Designing a nanobody against a mite cystatin domain-containing protein

The target is a cystatin domain-containing protein from Pyroglyphidae: MSKPKQQDDHSKVGPICGGIAPESAEIDPNVREMVKKFQPKVEQKFGRKFQRFEPIKIRTQLVAGTNYFVKCHIGGDDYVHLRIYEPLPCMSKQPELIAIHPEMKKLNDPLDYFE

The starting nanobody, numbered sequentially rather than by an antibody scheme, is: QVQLQESGGGLVQAGGSLRLSCAASGGTSSTYTMAWFRQAPGKAREFAAGINWRLNYTDYEDSVKGRFTISRDNAKNTMYLQMNSLKPEDTAVYYCAAGRRGYRVSFSREEFYDYWGKGTQVTVSS

Predicted structure:
Amino acid sequence: MSKPKQQDDHSKVGPICGGIAPESAEIDPNVREMVKKFQPKVEQKFGRKFQRFEPIKIRTQLVAGTNYFVKCHIGGDDYVHLRIYEPLPCMSKQPELIAIHPEMKKLNDPLDYFE
Amino acid sequence: QVQLQESGGGLVQAGGSLRLSCAASGGTSSTYTMAWFRQAPGKAREFAAGINWRLNYTDYEDSVKGRFTISRDNAKNTMYLQMNSLKPEDTAVYYCAAGRRGYRVSFSREEFYDYWGKGTQVTVSS
């Protein structure tokens, strides 16, 4: 479990936020489409175009909205982990790519919380 | 406690250039996210440019893309905003901000930042 040093994430409430749900391969079509819209920004971070960008697993965390931690397959044995915030519908705001894990991941790397 | 000091503001004619600096001091090694915000007269403060210097990732508000470049000199703990092709609508007080989020690539919300400078005035005359 990562420990943010002096770090506050204003998009979530610290240790009193709800827990993160177990990994799931069941991804709603709307969530899948939301994730896919972020492909260009993830490609910008890694400096390459991906052969594919397919969400295959997620974990969710209730906040004022939902944090999604997402494993995306990008081709071969390469995966990326993303953190996306989806606000409540009543907030009239668009989903936001909050963070990109800097390490290239493998299929079996656990999808853990990261800031 | 991180302290931020902007410099480089001033008066410039439209079409001209300025370079803003934001010198950071104090425990800055974990402030991976930095940004420039600006507040034009009578308007809310808005995001202009952001950087996660540990990820080498930058992003910009649409109206400044292609004209502004954000960068950081890690040895000097100083962030820069190179502003080219300046327009009168770029007139604003420019604030630097810093936050402690490790892998963050979203920069536009003020609540992401724990530390703020006092701002520097940029005035672009027509």
């Amino acid at each position: 479990m990562s420990k943010p040093k002096q770090q506050d994430d204003h998009s979530k409430v610290g240790p009193i936020c709800g827990g993160i749900a177990p990994e799931s391969a069941e991804i709603d079509p709307n969530v899948r489409e939301m994730v896919k819209k972020f492909q260009p920004k993830v490609e910008q971070k890694f400096g390459r175009k991906f052969q594919r960008f397919e969400p295959i697993k997620i974990r969710t965390q209730l906040v004022a909205g939902t944090n999604y931690f997402v494993k995306c397959h990008i081709g071969g044995d390469d995966y990326v982990h993303l953190r996306i915030y989806e606000p409540l519908p009543c907030m009239s705001k668009q989903p936001e790519l909050i963070a990109i894990h800097p390490e290239m991941k493998k299929l079996n790397d656990p999808l853990d919380y990261f800031e | 406690q991180v302290q931020l000091q902007e410099s480089g503001g001033g008066l410039v004619q439209a079409g001209g250039s300025l370079r803003l600096s934001c010198a950071a001091s104090g425990g800055t090694s974990s402030t991976y996210t930095m940004a420039w915000f600006r507040q034009a007269p009578g308007k809310a403060r808005e995001f202009a440019a952001g950087i996660n210097w540990r990820l080498n990732y930058t992003d910009y508000e649409d109206s400044v893309k292609g004209r502004f470049t954000i960068s950081r000199d890690n040895a000097k703990n100083t962030m820069y905003l190179q502003m080219n092709s300046l327009k009168p609508e770029d007139t604003a007080v420019y604030y630097c901000a810093a936050g402690r989020r490790g892998y963050r690539v979203s920069f536009s919300r003020e609540e992401f930042y724990d530390y703020w400078g006092k701002g520097t005035q940029v005035t672009v005359s027509s």

All structures and binding outcomes here are computed predictions, not assay results.

In the binder's CDR3, Arg101 grazes the target's Glu115, while Val105 lies against Leu97, Ala99 and Ile100 and forms a backbone hydrogen bond with Ile98. Which way does R101K/V105Y move binding?

Prediction: sharply downward, with no reliable bound arrangement. Tyrosine may be too bulky for valine's place against the target strand, though the lysine could also contribute. The starting design remains the baseline.

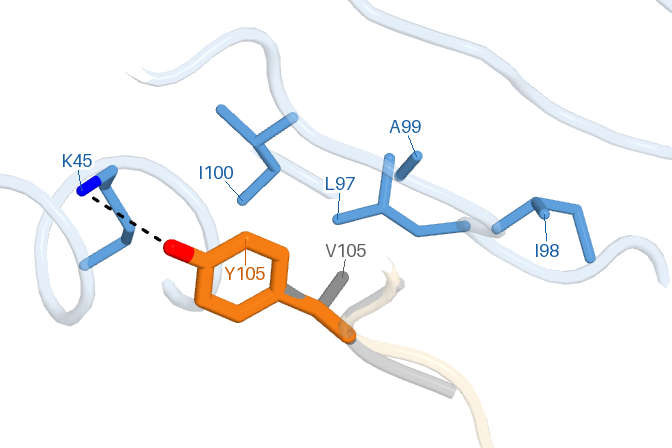
V105Y near target Lys45 and Leu97 to Ile100, with the old side chain gray, the new one orange and target residues blue. Each close-up shows one of several predicted models, with close polar atoms joined by dashes; the text follows the consensus of the predictions, so the two can differ.

Also in CDR3, Gly102 brushes target Glu115, and Arg104 lightly touches Ser11, Ile98, Ala99 and Glu115. Does G102D/R104M make the binder stick better?

Prediction: yes, binding improves, and both substitutions enter the baseline. Asp102 makes a backbone hydrogen bond with Glu115, while Met104 stays peripheral. Binder Phe112 now meets Ile98, although binder Arg101 nears the like-charged Arg83 and binder Thr58 loses its bond to Gln44. Replacing flexible glycine may steady the loop, but neither substitution can be credited alone.

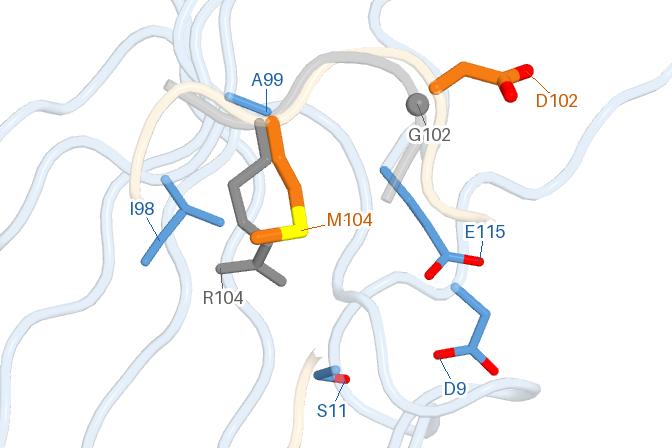
G102D and R104M with target Ser11, Ile98, Ala99 and Glu115.

The binder's Tyr103 rests against target His101, Pro102, Phe114 and Glu115, with backbone hydrogen bonds to Ile100 and Glu115. What should we expect from Y103E?

Prediction: probably much weaker binding, so the baseline stands. Glutamate still contacts Ile100, Pro102 and Phe114, and Thr58 regains its bond, but the contacts with His101 and Glu115 disappear. An acid is likely a poor substitute for a broad ring among these cyclic side chains, especially near another acid.

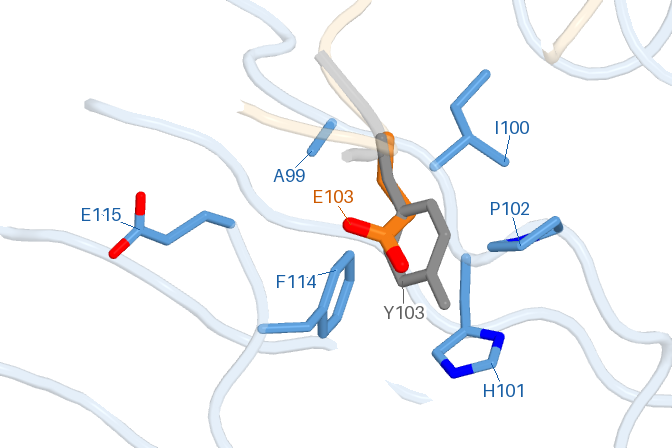
Y103E with target Ile100, His101, Pro102, Phe114 and Glu115.

Arg109 in CDR3 forms a salt bridge with target Glu96 and leans on Tyr85. Is it true that R109H leaves binding unaffected?

Prediction: no, binding rises, and His109 joins the baseline. Histidine gives up the salt bridge and Tyr85, instead hydrogen-bonding to Glu96 and sitting against it. A compact polar ring may cost less to hold in place than a long, flexible arginine.

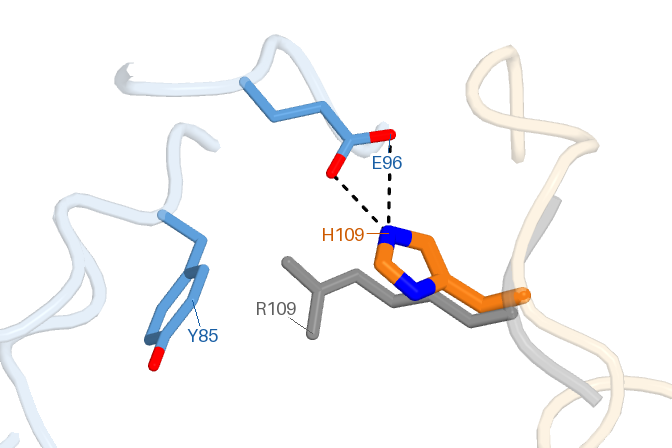
R109H with target Tyr85 and Glu96.

The binder's Met104 only skims Ile98, Ala99 and Glu115, while Val105 nestles along the target strand from Leu97 to Ile100. Is M104K/V105M a gain or a loss?

Prediction: a large loss, with no dependable pose, and neither substitution is kept. Both designs that enlarge Val105 fare badly, suggesting a need for its short, branched, strand-favoring side chain. Each carries a second substitution, however, so this remains an inference.

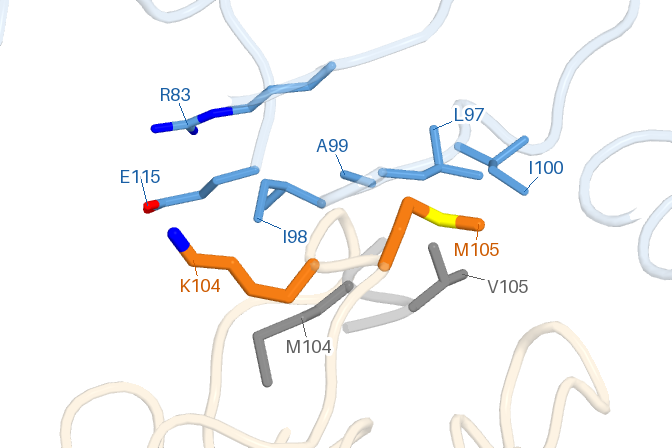
M104K and V105M laid onto the baseline pose, with target Arg83, Leu97 to Ile100 and Glu115.

Tyr57 in CDR2 lies against Gln44 and Lys45 of a target helix. Ser106 in CDR3 touches Glu96 and Ile98, hydrogen-bonding to the former and to the latter's backbone. Is binding lost with Y57G/S106N?

Prediction: yes, it declines steeply, and the baseline holds. Asn106 preserves both hydrogen bonds, but Gly57 makes no lasting contact and binder Leu55 lets go of Lys45. Losing the ring's cover over the helix seems the likelier cause, though asparagine may share responsibility.

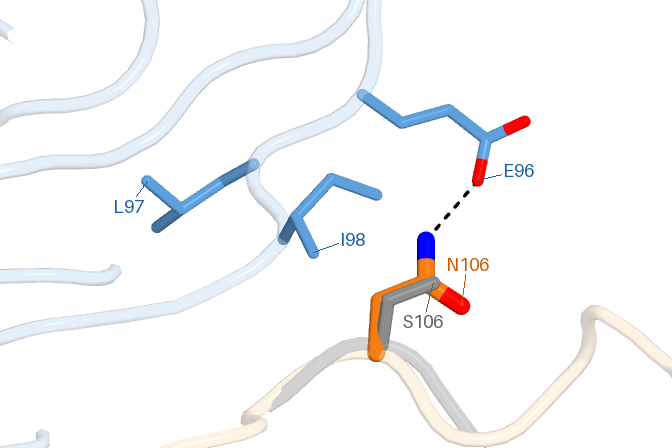
S106N with target Glu96, Leu97 and Ile98.

Consider the binder's Met104 on its own, just within reach of Ile98, Ala99 and Glu115. In which direction does M104Y shift binding?

Prediction: no clear shift, so methionine stays. Tyrosine presses more fully against all three target residues, while His109 loses some contact with Glu96. These effects may cancel, or this position may simply contribute little.

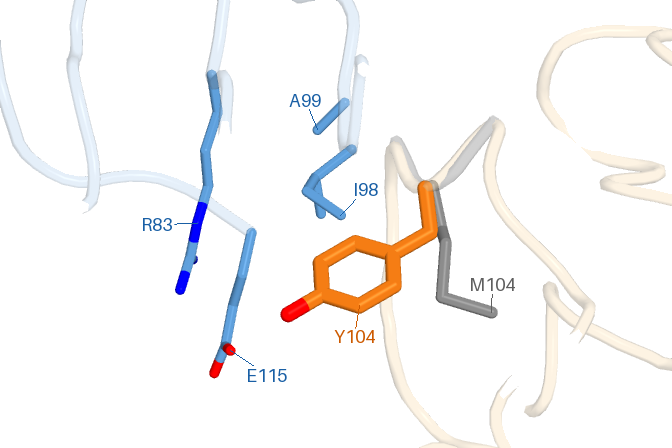
M104Y with target Arg83, Ile98, Ala99 and Glu115.

In the present baseline, the binder's Asp102 makes only glancing contact with target Glu115. Would D102N help the binder hold on?

Prediction: no, binding worsens, and aspartate is retained. Asn102 makes a backbone hydrogen bond with Glu115 and removes a negative charge near it, both seemingly helpful. The contacts do not explain this result.

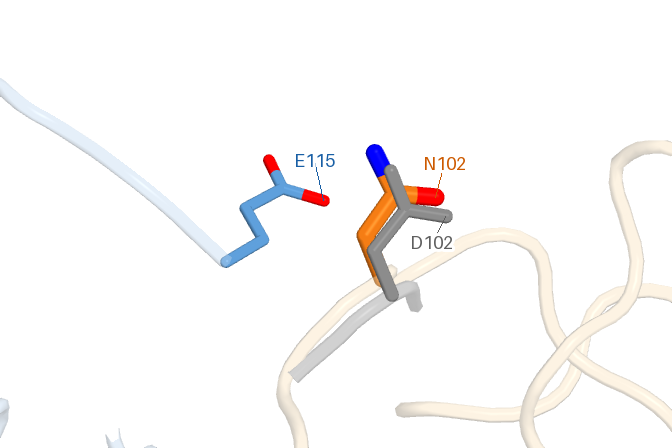
D102N with target Glu115.

Return to the binder's Tyr57, whose ring covers target Gln44 and Lys45. What is the likely outcome of Y57R?

Prediction: probably far poorer binding, with no trustworthy pose, so tyrosine stays. Arginine removes the ring and brings positive charge toward a helix bearing Lys41 and Lys45. Lost surface contact and repulsion are both plausible reasons.

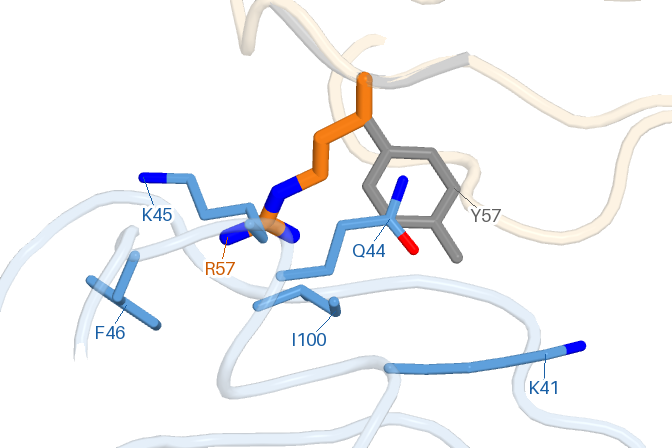
Y57R laid onto the baseline pose, with target Lys41, Gln44, Lys45, Phe46 and Ile100.

The binder's Asp102 grazes Glu115, and Tyr103 bonds to the backbones of Ile100 and Glu115 while touching His101, Pro102 and Phe114. Does D102I/Y103R leave binding as it is?

Prediction: no, it drops greatly, and the pair is set aside. Ile102 finds no stable partner. Arg103 keeps most of tyrosine's contacts but loses the Glu115 bond, and binder Arg101 loses a salt bridge to that same residue. The loop appears to release Glu115, through either substitution or both.

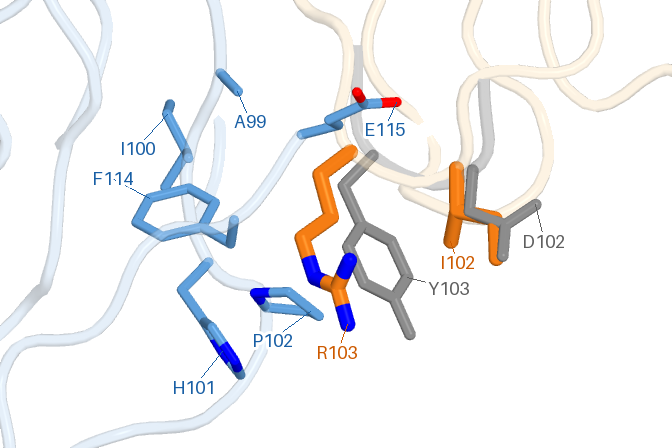
D102I and Y103R, with the baseline laid onto the new pose, near target Ala99 to Pro102, Phe114 and Glu115.

The binder's Tyr103 occupies that same site beside Pro102 and Phe114, and His109 hydrogen-bonds to Glu96. Does Y103F/H109P bring a gain or a loss?

Prediction: a heavy loss, leaving the baseline in place. Phe103 maintains tyrosine's contacts and both backbone bonds, and binder Tyr57 even reaches Lys41, but Pro109 scarcely meets Glu96. Proline cannot donate a hydrogen bond and may distort the loop, making it the stronger suspect, although the missing tyrosine hydroxyl could also matter.

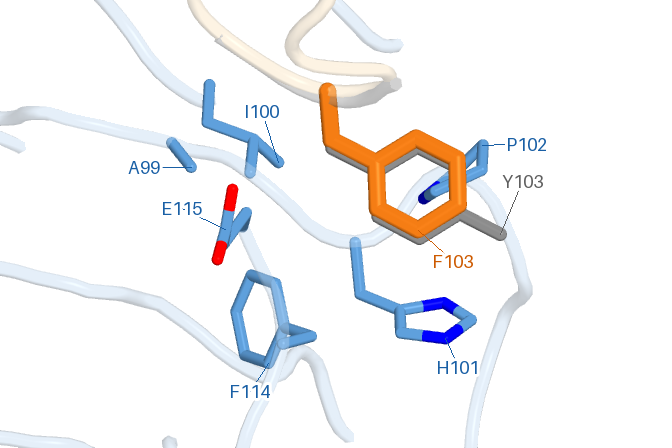
Y103F with target Ile100, His101, Pro102, Phe114 and Glu115.

Asp59 in CDR2 forms a salt bridge with Lys41 on the target helix. Does binding suffer with D59Q?

Prediction: yes, it declines, so aspartate remains. Neutral glutamine holds no persistent contact with the target, suggesting that the charge pairing is what makes this position useful.

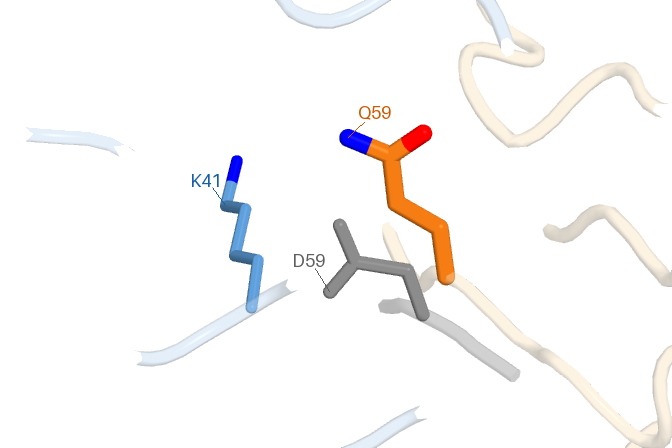
D59Q with target Lys41.

The binder's Ser106 hydrogen-bonds to target Glu96 and to the backbone of Ile98. Where does S106D take binding?

Prediction: far downward, and serine is kept. Aspartate still touches Ile98, but both hydrogen bonds vanish and its negative charge sits close to Glu96. Repulsion probably pushes this stretch of CDR3 off the target strand.

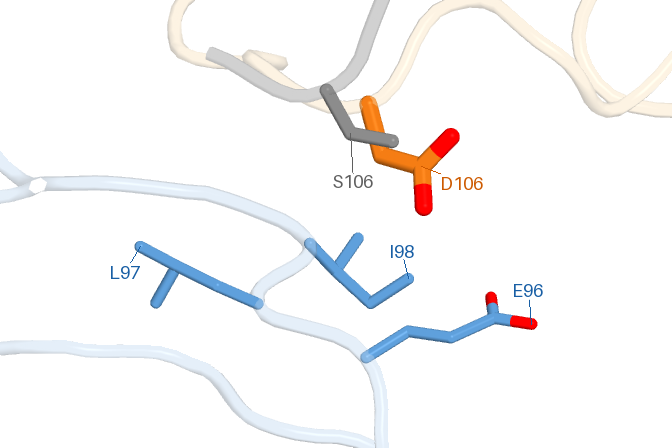
S106D with target Glu96, Leu97 and Ile98.

Leu55 in CDR2 rests against target Lys45 and Pro102. Does L55I give a better grip?

Prediction: yes, binding improves, and Ile55 enters the baseline. Isoleucine retains both contacts and adds a hydrogen bond to Lys45 through the backbone. Branching nearer the main chain may position the loop for that bond while preserving the hydrophobic fit.

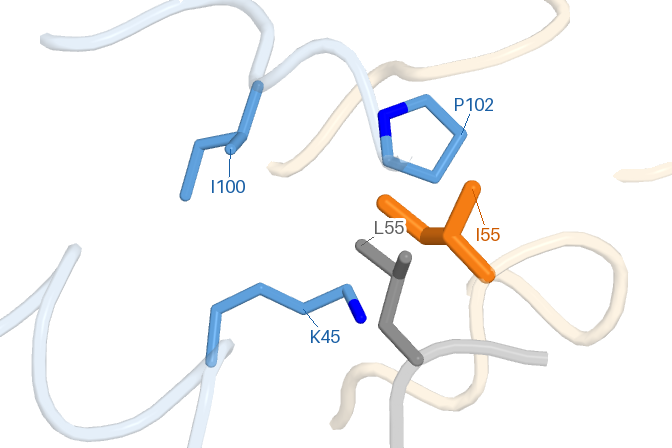
L55I with target Lys45, Ile100 and Pro102.

The binder's Tyr57 now lies against Lys45, while Tyr103 still touches His101, Pro102 and Phe114 and bonds to Ile100 and Glu115. What do we expect of Y57L/Y103R?

Prediction: probably greatly diminished binding, so both tyrosines stay. Leu57 touches Gln44 instead, and Ile55 loses its bond to Lys45. Arg103 and binder Asp102 both lack their backbone bonds to Glu115, and new Val105 contacts with Lys41 and Ile98 do not compensate. The binder seems to shift without its two rings, whose contributions cannot be separated here.

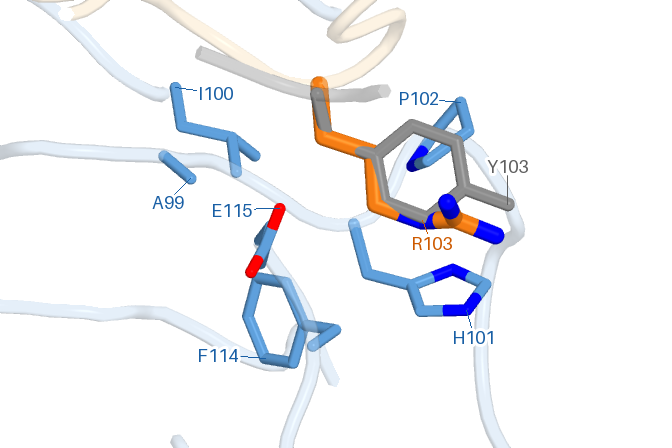
Y103R with target Ile100, His101, Pro102, Phe114 and Glu115.

Asp114 in the binder's CDR3 has no regular contact with the target. Is binding unaffected by D114N?

Prediction: yes, essentially unaffected, and the substitution is not adopted. Asparagine is equally unengaged, so this charge probably matters little to the interface.

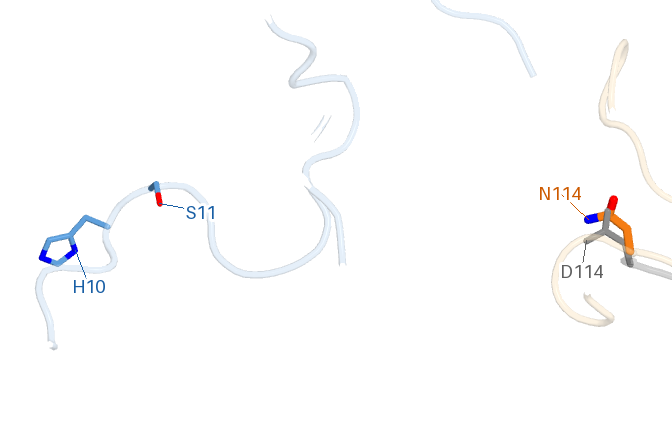
D114N with target His10 and Ser11.

Glu111 in CDR3 also makes no sustained contact with the target. Is E111Q a gain or a loss?

Prediction: neither, and the baseline is unchanged. Glutamine finds no partner either, which likely explains why removing the charge has so little effect.

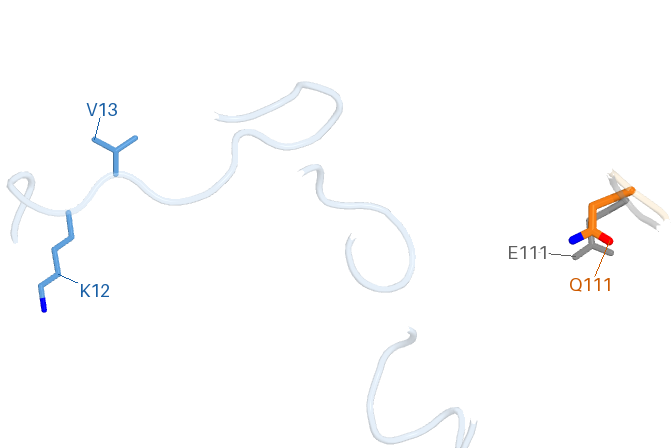
E111Q with target Lys12 and Val13.

The best design overall carries L55I/G102D/R104M/R109H and is predicted to bind far better than the start, with a confidently modelled interface: QVQLQESGGGLVQAGGSLRLSCAASGGTSSTYTMAWFRQAPGKAREFAAGINWRINYTDYEDSVKGRFTISRDNAKNTMYLQMNSLKPEDTAVYYCAAGRRDYMVSFSHEEFYDYWGKGTQVTVSS

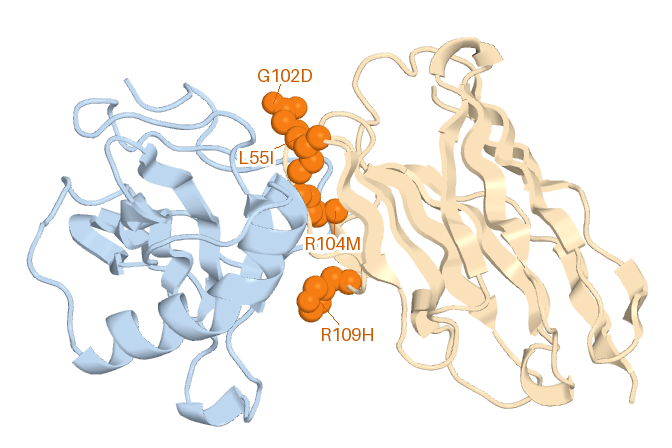
The final complex, with the target pale blue, the binder pale orange and the substituted side chains as orange spheres.

What does this target want from a binder? The predictions favor a CDR3 that follows the target strand from Glu96 to Ile100 through backbone hydrogen bonds. They favor an aromatic ring at binder position 103, with tyrosine the best supported, and apparently a compact hydrophobic valine at 105. Neutral hydrogen-bonding partners suit Glu96, namely serine at 106 and histidine at 109. Aspartate is preferred to asparagine at 102, while 104 accepts methionine or tyrosine, and 111 and 114 tolerate losing their charge.

Against the target helix, the predictions favor isoleucine at binder position 55, tyrosine at 57 and aspartate at 59 to pair with Lys41. They argue against an acid at 103 or 106, arginine at 57 and a neutral replacement at 59. Larger residues at 105, arginine at 103 and proline at 109 also look unfavorable, though these appear only in paired substitutions.